Side-chain swaps in a nanobody against an SRP54 helical bundle protein

The target is a signal recognition particle SRP54 helical bundle domain-containing protein from unclassified Bacillota.

Target sequence: MGLFEDMERLKLRFLTAFEGLARRGVISEDDLTEIIDLVDRLDELSEEEIREKLGRFIPGDTDAHPA

Starting nanobody, numbered sequentially along the chain: QVQLVESGGGLVQAGGSLRLSCAASGNIGNVSLTGWYRQTPGSQRELVATIILPRNRPAGNTNYVDSVKGRFTISGDNAKNTVYLQMSSLKPEDTAVYYCNLDKVDEDTGEEYSYWGQGTQVTVSS

Folding the sequences together gives this model.
């Protein structure tokens, strides 16, 4: 009960935040599409993979990925 | 400020099918987590299925409790702000009041909001 619902609420929080960033122009629509795909598979990613793959889209939270 | 209205419940024989609808009105936000829960007297509400609904993109991730996998399907229609639960191969054990739930997060404050419908009775006779 708790873990299943906790993961889905975490996905909701990520998507809410990133959709907001896209709407404000901080990330692109292409970035948002990639983020949605990653968040859909969030339970399949290790903590390291989450930091690597999603961290590049969060300004100042982790090392933003240079192009 | 979100209202949820469930419909589609009723009496059905074991092996039968029903489709529940949950119509949302009000400010549901740009992304919502919508789910179906069920409850029998004397028990806590139990999660049945969830779906993530972005406003401007196809419905996202779906999940089910093990006891309904392969029998129930959750789906969304963003144009109508409506979520469906298609129930097939119904068993007497599926008899319950089914509630629709919608969760959203305010993108500016991070506050969570949770809304519930009034419930719809599903009765499966043997």
């Amino acid at each position: 009960m708790g873990l299943f619902e906790d993961m889905e609420r975490l996905k909701l929080r990520f998507l809410t935040a990133f959709e907001g960033l896209a709407r404000r122009g901080v990330i692109s629509e292409d970035d948002l599409t990639e983020i949605i795909d990653l968040v859909d598979r969030l339970d399949e990613l290790s903590e390291e993979e989450i930091r690597e793959k999603l961290g590049r889209f969060i300004p100042g939270d982790t090392d933003a990925h240079p192009a | 400020q979100v209202q949820l209205v469930e419909s589609g419940g009723g009496l059905v024989q074991a092996g039968g099918s029903l489709r529940l609808s949950c119509a949302a009105s009000g400010n549901i936000g740009n992304v919502s987590l919508t789910g179906w829960y069920r409850q029998t007297p004397g028990s806590q509400r139990e999660l049945v299925a969830t779906i993530i609904l972005p406003r401007n993109r196809p419905a996202g991730n779906t999940n089910y409790v093990d006891s309904v996998k392969g029998r129930f399907t959750i789906s969304g229609d963003n144009a109508k702000n409506t979520v469906y639960l298609q129930m097939s191969s119904l068993k007497p054990e599926d008899t319950a009041v089914y509630y629709c739930n919608l969760d959203k997060v305010d993108e500016d404050t991070g506050e969570e909001y949770s809304y519930w419908g009034q419930g719809t009775q599903v009765t499966v006779s043997s």

All structures and changes in binding described here are computed predictions, not measurements.

Q: The nanobody's I52 rests against target K11 and L15, and its V105 against target L12, R13 and T16. What does I52E/V105L do?

A: The modelled interaction gets much weaker, and no reliable pose emerges. A charge beside nonpolar target L15 may be costly, but the two swaps cannot be separated.

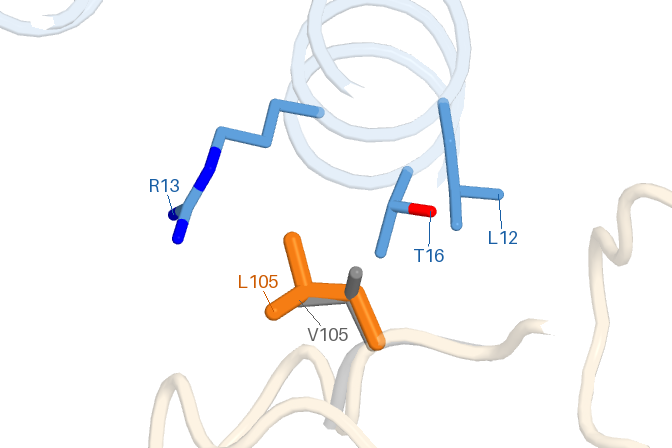
V105L near target L12, R13 and T16, with the old side chain gray, the new one orange and target residues blue. Throughout, dashed lines are the polar contacts of just the one model drawn; only those that persist from model to model count as bonds in the text.

Q: What about V105P alone, at that CDR3 contact with target L12, R13 and T16?

A: It is expected to hurt. The mutant cannot be placed with confidence; proline may restrict the loop's shape.

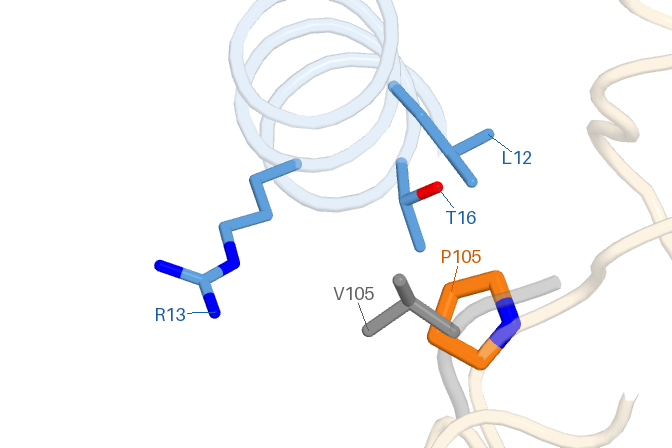
V105P beside target L12, R13 and T16.

Q: How does I52F fare, putting a ring where CDR2 meets target K11 and L15?

A: It is predicted to be advantageous and becomes the current lead. F52 keeps both contacts and adds target L12, probably covering this nonpolar patch more fully.

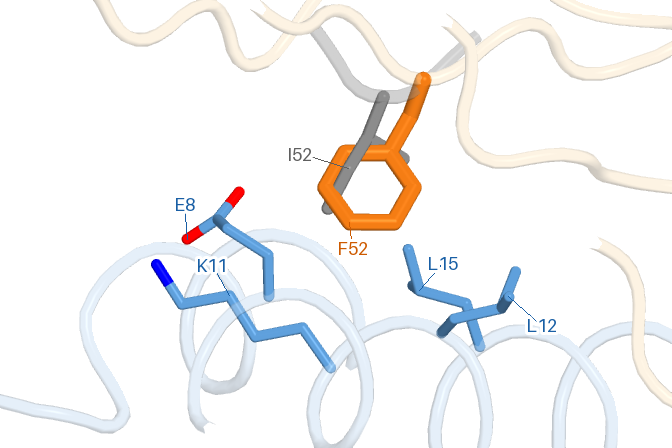
I52F among target E8, K11, L12 and L15.

Q: Binder V31 touches target L15, T16 and E19, S32 grazes target L12, F52 covers its patch, and E112 pairs with target R13. What follows from V31L/S32A/F52R/E112P?

A: This is predicted to be very damaging, and leaves no trustworthy pose. Losing both a ring and a salt bridge could contribute.

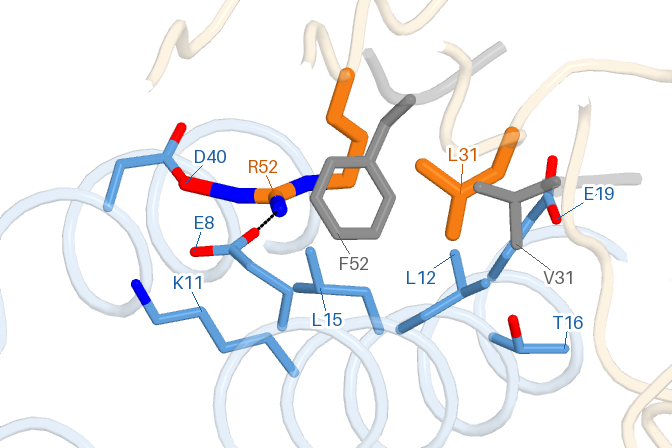
F52R and V31L with target K11, L12, L15 and E19.

Q: Binder N30, S32 and P54 only brush target R23, L12 and E19, respectively, while D103 pairs with target R9. What does N30R/S32A/P54I/D103L do?

A: The modelled interaction gets much stronger, making this the current lead. R30 forms a salt bridge with target E19, I54 meets target L15 and I36, and L103 lies against target R9 and L12; A32 stays marginal. Broader hydrophobic contact is a plausible reason, though no swap is isolated.

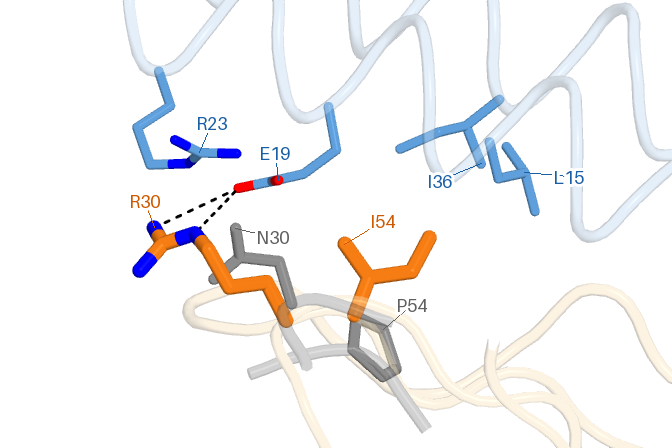
N30R and P54I with target L15, E19, R23 and I36.

Q: Binder D108 in CDR3 has no lasting target contact. Does D108N matter?

A: Predicted binding hardly changes, and the current lead stays. N108 also makes no steady contact, which may be why the charge is dispensable.

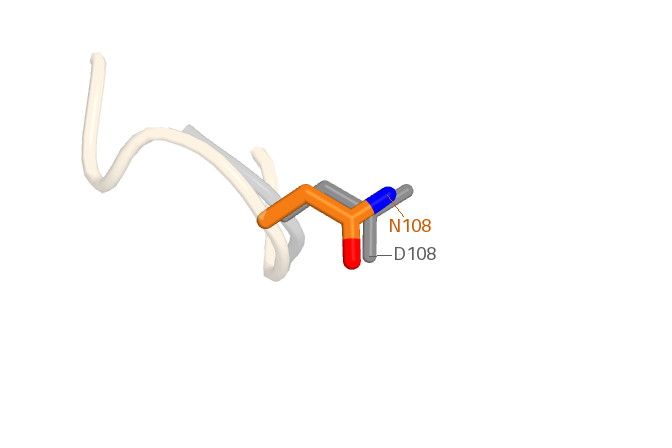
D108N, with no target residue close enough to draw.

Q: Binder R30 contacts target E19 and R23, while F52, I54 and L103 together cover target L12, L15 and I36. What about R30N/F52I/I54Y/L103V?

A: The set is predicted to be tolerated, without gain. N30 loses the salt bridge, I52 keeps only target L15, Y54 only target I36, and V103 retains leucine's partners. New contacts, including binder N61's hydrogen bond to target D40, may compensate.

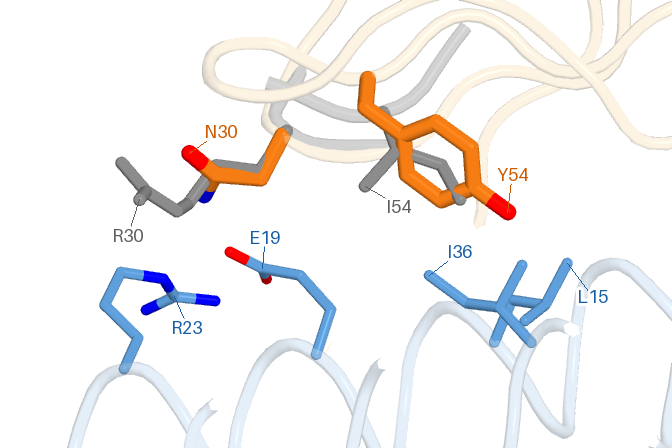
R30N and I54Y with target L15, E19, R23 and I36.

Q: Binder F52 and I54 share target L15, V105 touches target L12 and R13, and E112 pairs with target R9 and R13. How does F52M/I54W/V105D/E112Q fare?

A: The modelled interaction gets weaker. M52 keeps the ring's partners, W54 adds target E19, and D105 hydrogen-bonds to target T16. Q112's lost salt bridges, or a carboxylate against target L12, may outweigh those gains.

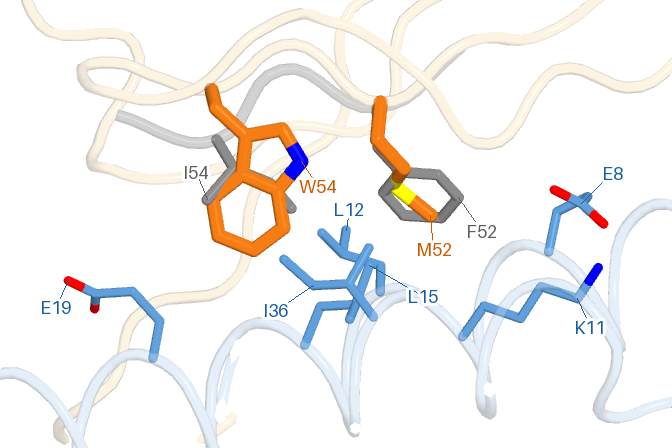
F52M and I54W with target K11, L15, E19 and I36.

Q: Binder R30 pairs with target E19 but sits near positive target R23. What if R30E reverses its charge?

A: Predicted binding stays about level. E30 now faces a like charge, but binder R55 takes over the salt bridge to target E19, perhaps offsetting the loss.

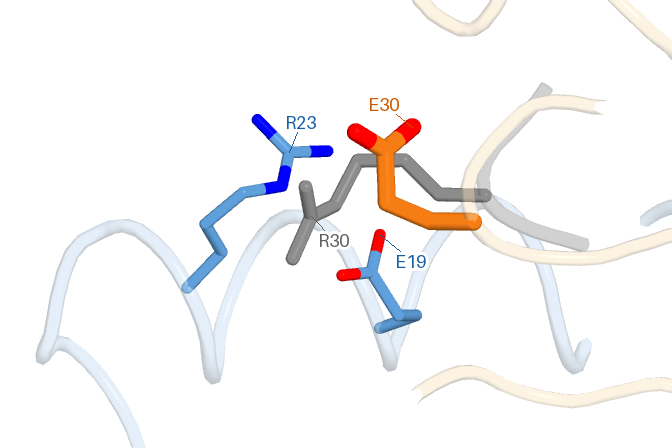
R30E beside target E19 and R23.

Q: Binder T50 hydrogen-bonds to target E8, F52 and L103 share target L12, and G110's backbone bonds to target R13. What does T50I/F52R/L103I/G110E do?

A: It is expected to hurt. I50 trades its hydrogen bond for packing, I103 loses target R9, and E110 keeps the backbone bond. R52 pairs with target E8 and D40 but approaches positive K11. That repulsion may contribute, as may binder R57 leaving target E29.

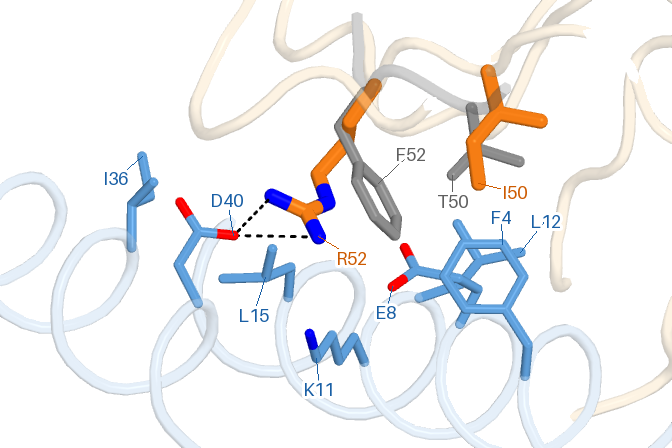
F52R and T50I with target F4, E8, K11 and D40.

Q: Binder V31 touches target L15, T16 and E19, and R57 engages target E29, L32, T33 and I36. What comes of V31I/R57K?

A: The pair is predicted to be damaging. I31 loses target T16, while K57 keeps the salt bridge but loses target L32 and the bond to target E29's backbone. Shape seems to matter even when chemical class is preserved.

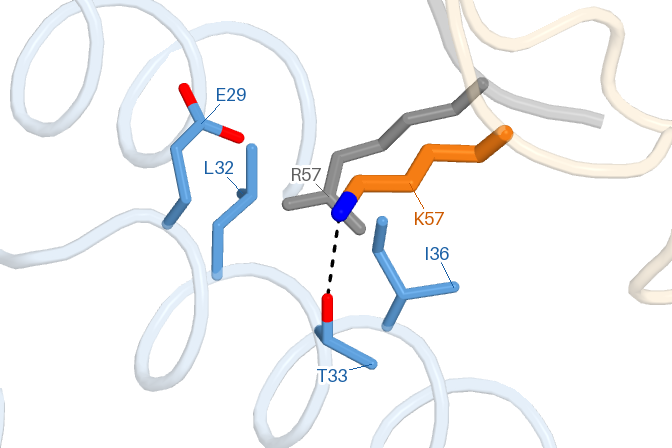
R57K with target E29, L32, T33 and I36.

Q: Binder L103 lies against target R9 and L12. What does shortening it with L103V do?

A: The modelled interaction is essentially unchanged. V103 reaches both partners, so a smaller hydrophobic side chain appears sufficient. The current lead keeps leucine.

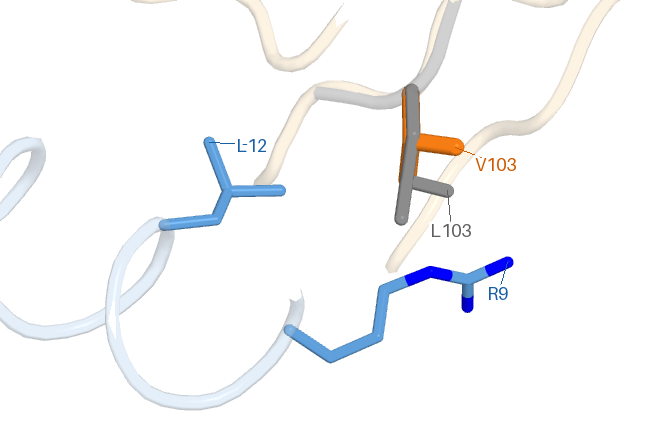
L103V beside target R9 and L12.

Q: Binder R30 pairs with target E19, F52 and L103 touch target L12, and L53 has no steady partner. How does R30N/F52I/L53I/L103D fare?

A: The modelled interaction gets weaker. N30 loses its salt bridge, D103 gains one with target R9, and I53 remains uninvolved. Neither I52 nor D103 touches target L12. Since the earlier mutant with N30, I52, Y54 and V103 held level, nonpolar packing at 103 probably matters.

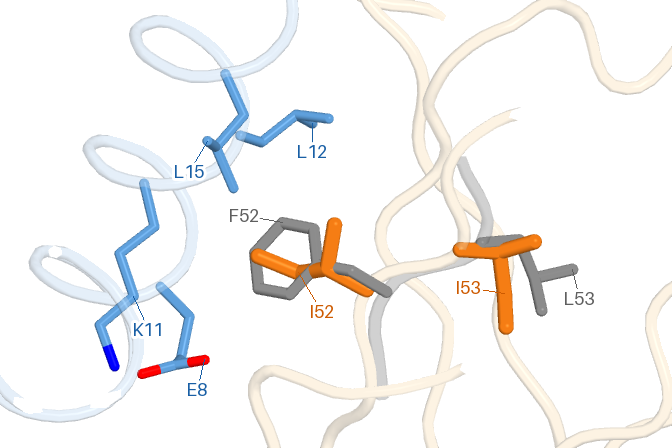
F52I and L53I with target E8, K11, L12 and L15.

Q: Neither binder T34 nor R55 consistently touches the target. What does T34V/R55K do?

A: It is expected to help, and becomes the current lead. Neither new residue makes steady contact, but binder L47, T50 and V65 gain packing against target E5, F4 and E8, with V65 newly reaching F4. The effect may be indirect; the contacts do not reveal how it arises.

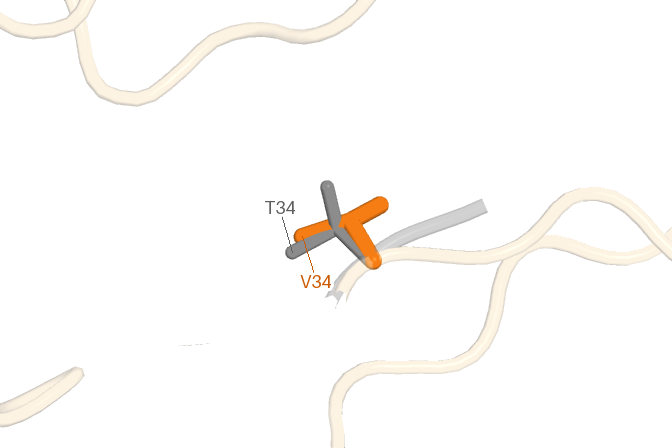
T34V, with no target residue near enough to show.

Q: Binder V31 in CDR1 sits against target L15, T16 and E19. What about V31H?

A: This swap is predicted to be highly damaging. H31 gains a hydrogen bond to target T16 but loses target L15. A bulkier, polar ring probably fits poorly here.

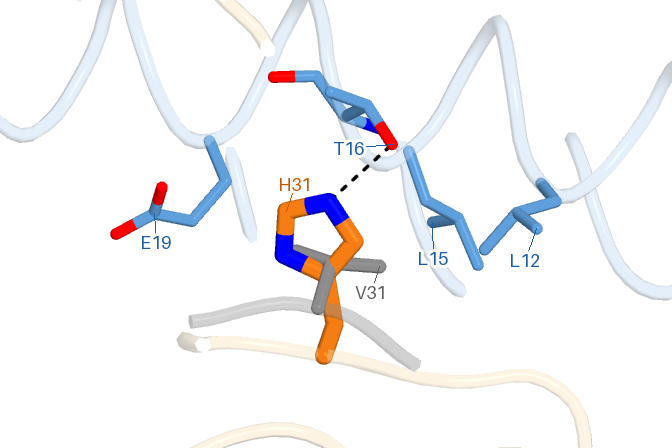
V31H with target L12, L15, T16 and E19.

Q: Binder L33 touches target E8 and L12, and F52 target K11, L12 and L15. What follows from L33M/F52Y?

A: Together they are predicted to be tolerated, leaving the current lead in place. Both retain their partners, and Y52 adds hydrogen bonds to target E8, which may only repay the cost of displacing water.

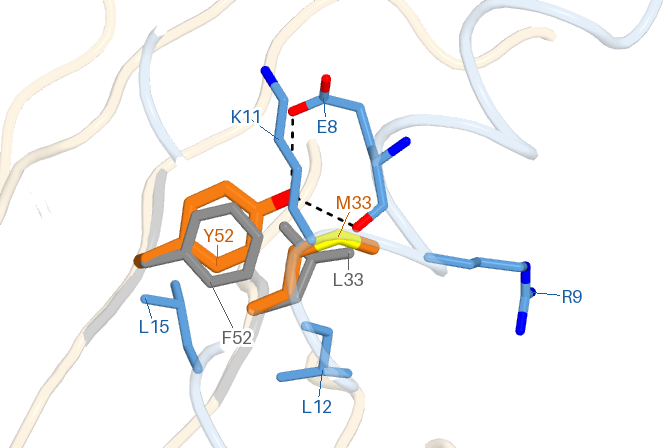
F52Y and L33M with target E8, K11, L12 and L15.

Q: Binder R30 pairs with target E19, A32 grazes target L12, T50 bonds to target E8, and E112 pairs with target R9 and R13. How does R30V/A32T/T50V/E112D fare?

A: It is expected to hurt. T32 stays marginal and D112 keeps both salt bridges, but V30 and V50 retain only packing. Their lost polar bonds may contribute, along with binder I54 slipping off target L15.

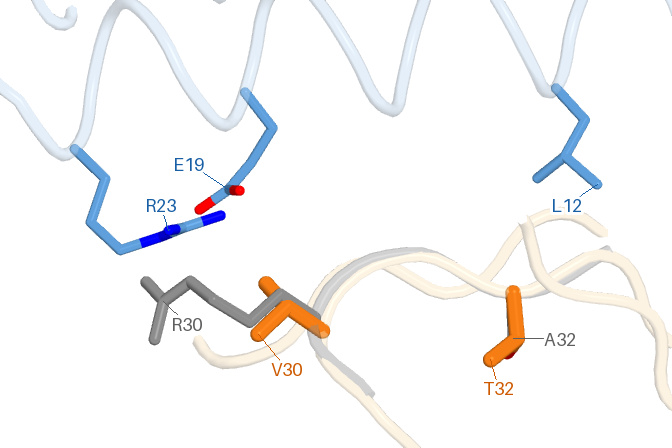
R30V and A32T with target L12, E19 and R23.

Q: Binder F52 covers target K11, L12 and L15. What does F52Q do?

A: The modelled interaction gets weaker. Q52 keeps only target L15, and binder T50 loses target E8. A flexible amide seems a poor substitute for the ring's broad nonpolar face.

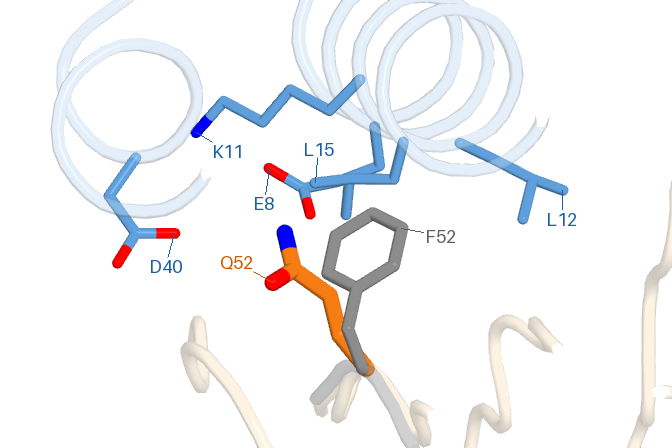
F52Q with target E8, K11, L12 and L15.

Q: Binder R30 pairs with target E19, F52 and I54 share target L15, and K55 lacks a steady partner. What about R30G/F52R/I54Y/K55R?

A: It is expected to hurt greatly. G30 scarcely reaches target E19, and Y54 keeps only target I36. R52 and R55 gain salt bridges but approach positive target K11 and R23, respectively. Lost packing and repulsion probably outweigh the new pairs.

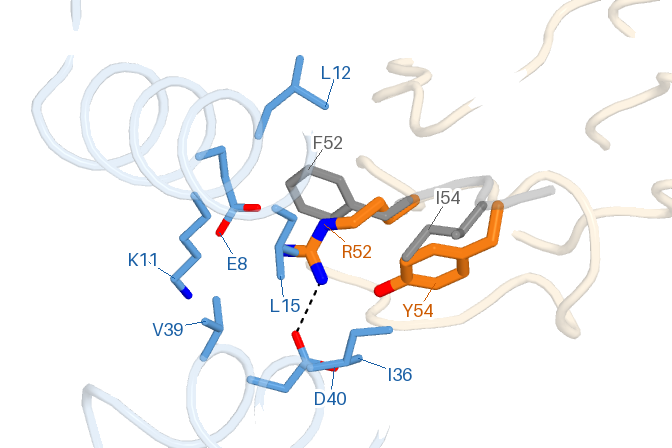
F52R and I54Y with target E8, K11, L15, I36 and D40.

The best design overall carries N30R/S32A/T34V/I52F/P54I/R55K/D103L. It has a confidently modelled interface and is predicted to bind much more strongly than the starting nanobody.

Final sequence: QVQLVESGGGLVQAGGSLRLSCAASGNIGRVALVGWYRQTPGSQRELVATIFLIKNRPAGNTNYVDSVKGRFTISGDNAKNTVYLQMSSLKPEDTAVYYCNLLKVDEDTGEEYSYWGQGTQVTVSS

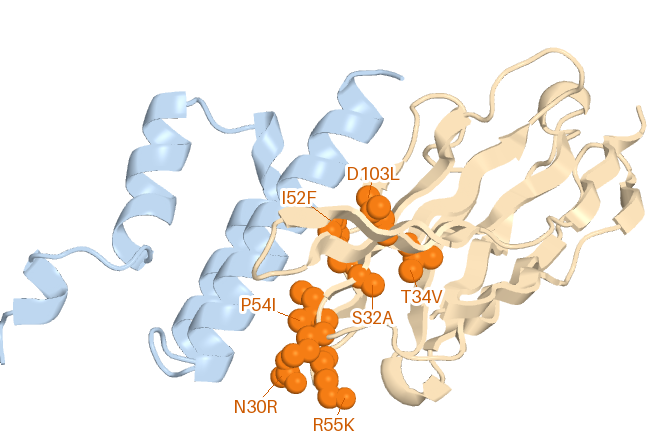
The whole final complex, target pale blue and binder pale orange, with side chains that differ from the start as orange spheres.

The predictions favor nonpolar coverage of target L12, L15 and I36. On the binder, that means compact valine at 31, an aromatic ring at 52, isoleucine at 54, leucine or valine at 103, and valine at 105, although I54 is never tested alone. Around this core, they favor keeping binder T50 bonded to target E8, R57 paired with target E29, and an acid at 112 facing target R9 and R13. Binder V34 and K55 are favored as a pair, while positions 30 and 108 tolerate a change of charge.

The predictions argue against histidine at binder position 31, proline at 105 and glutamine at 52. Every mutant with a charge at 52 also fares worse, though always alongside other swaps. On this surface, an extra hydrogen bond or salt bridge is seldom expected to repay lost hydrophobic packing.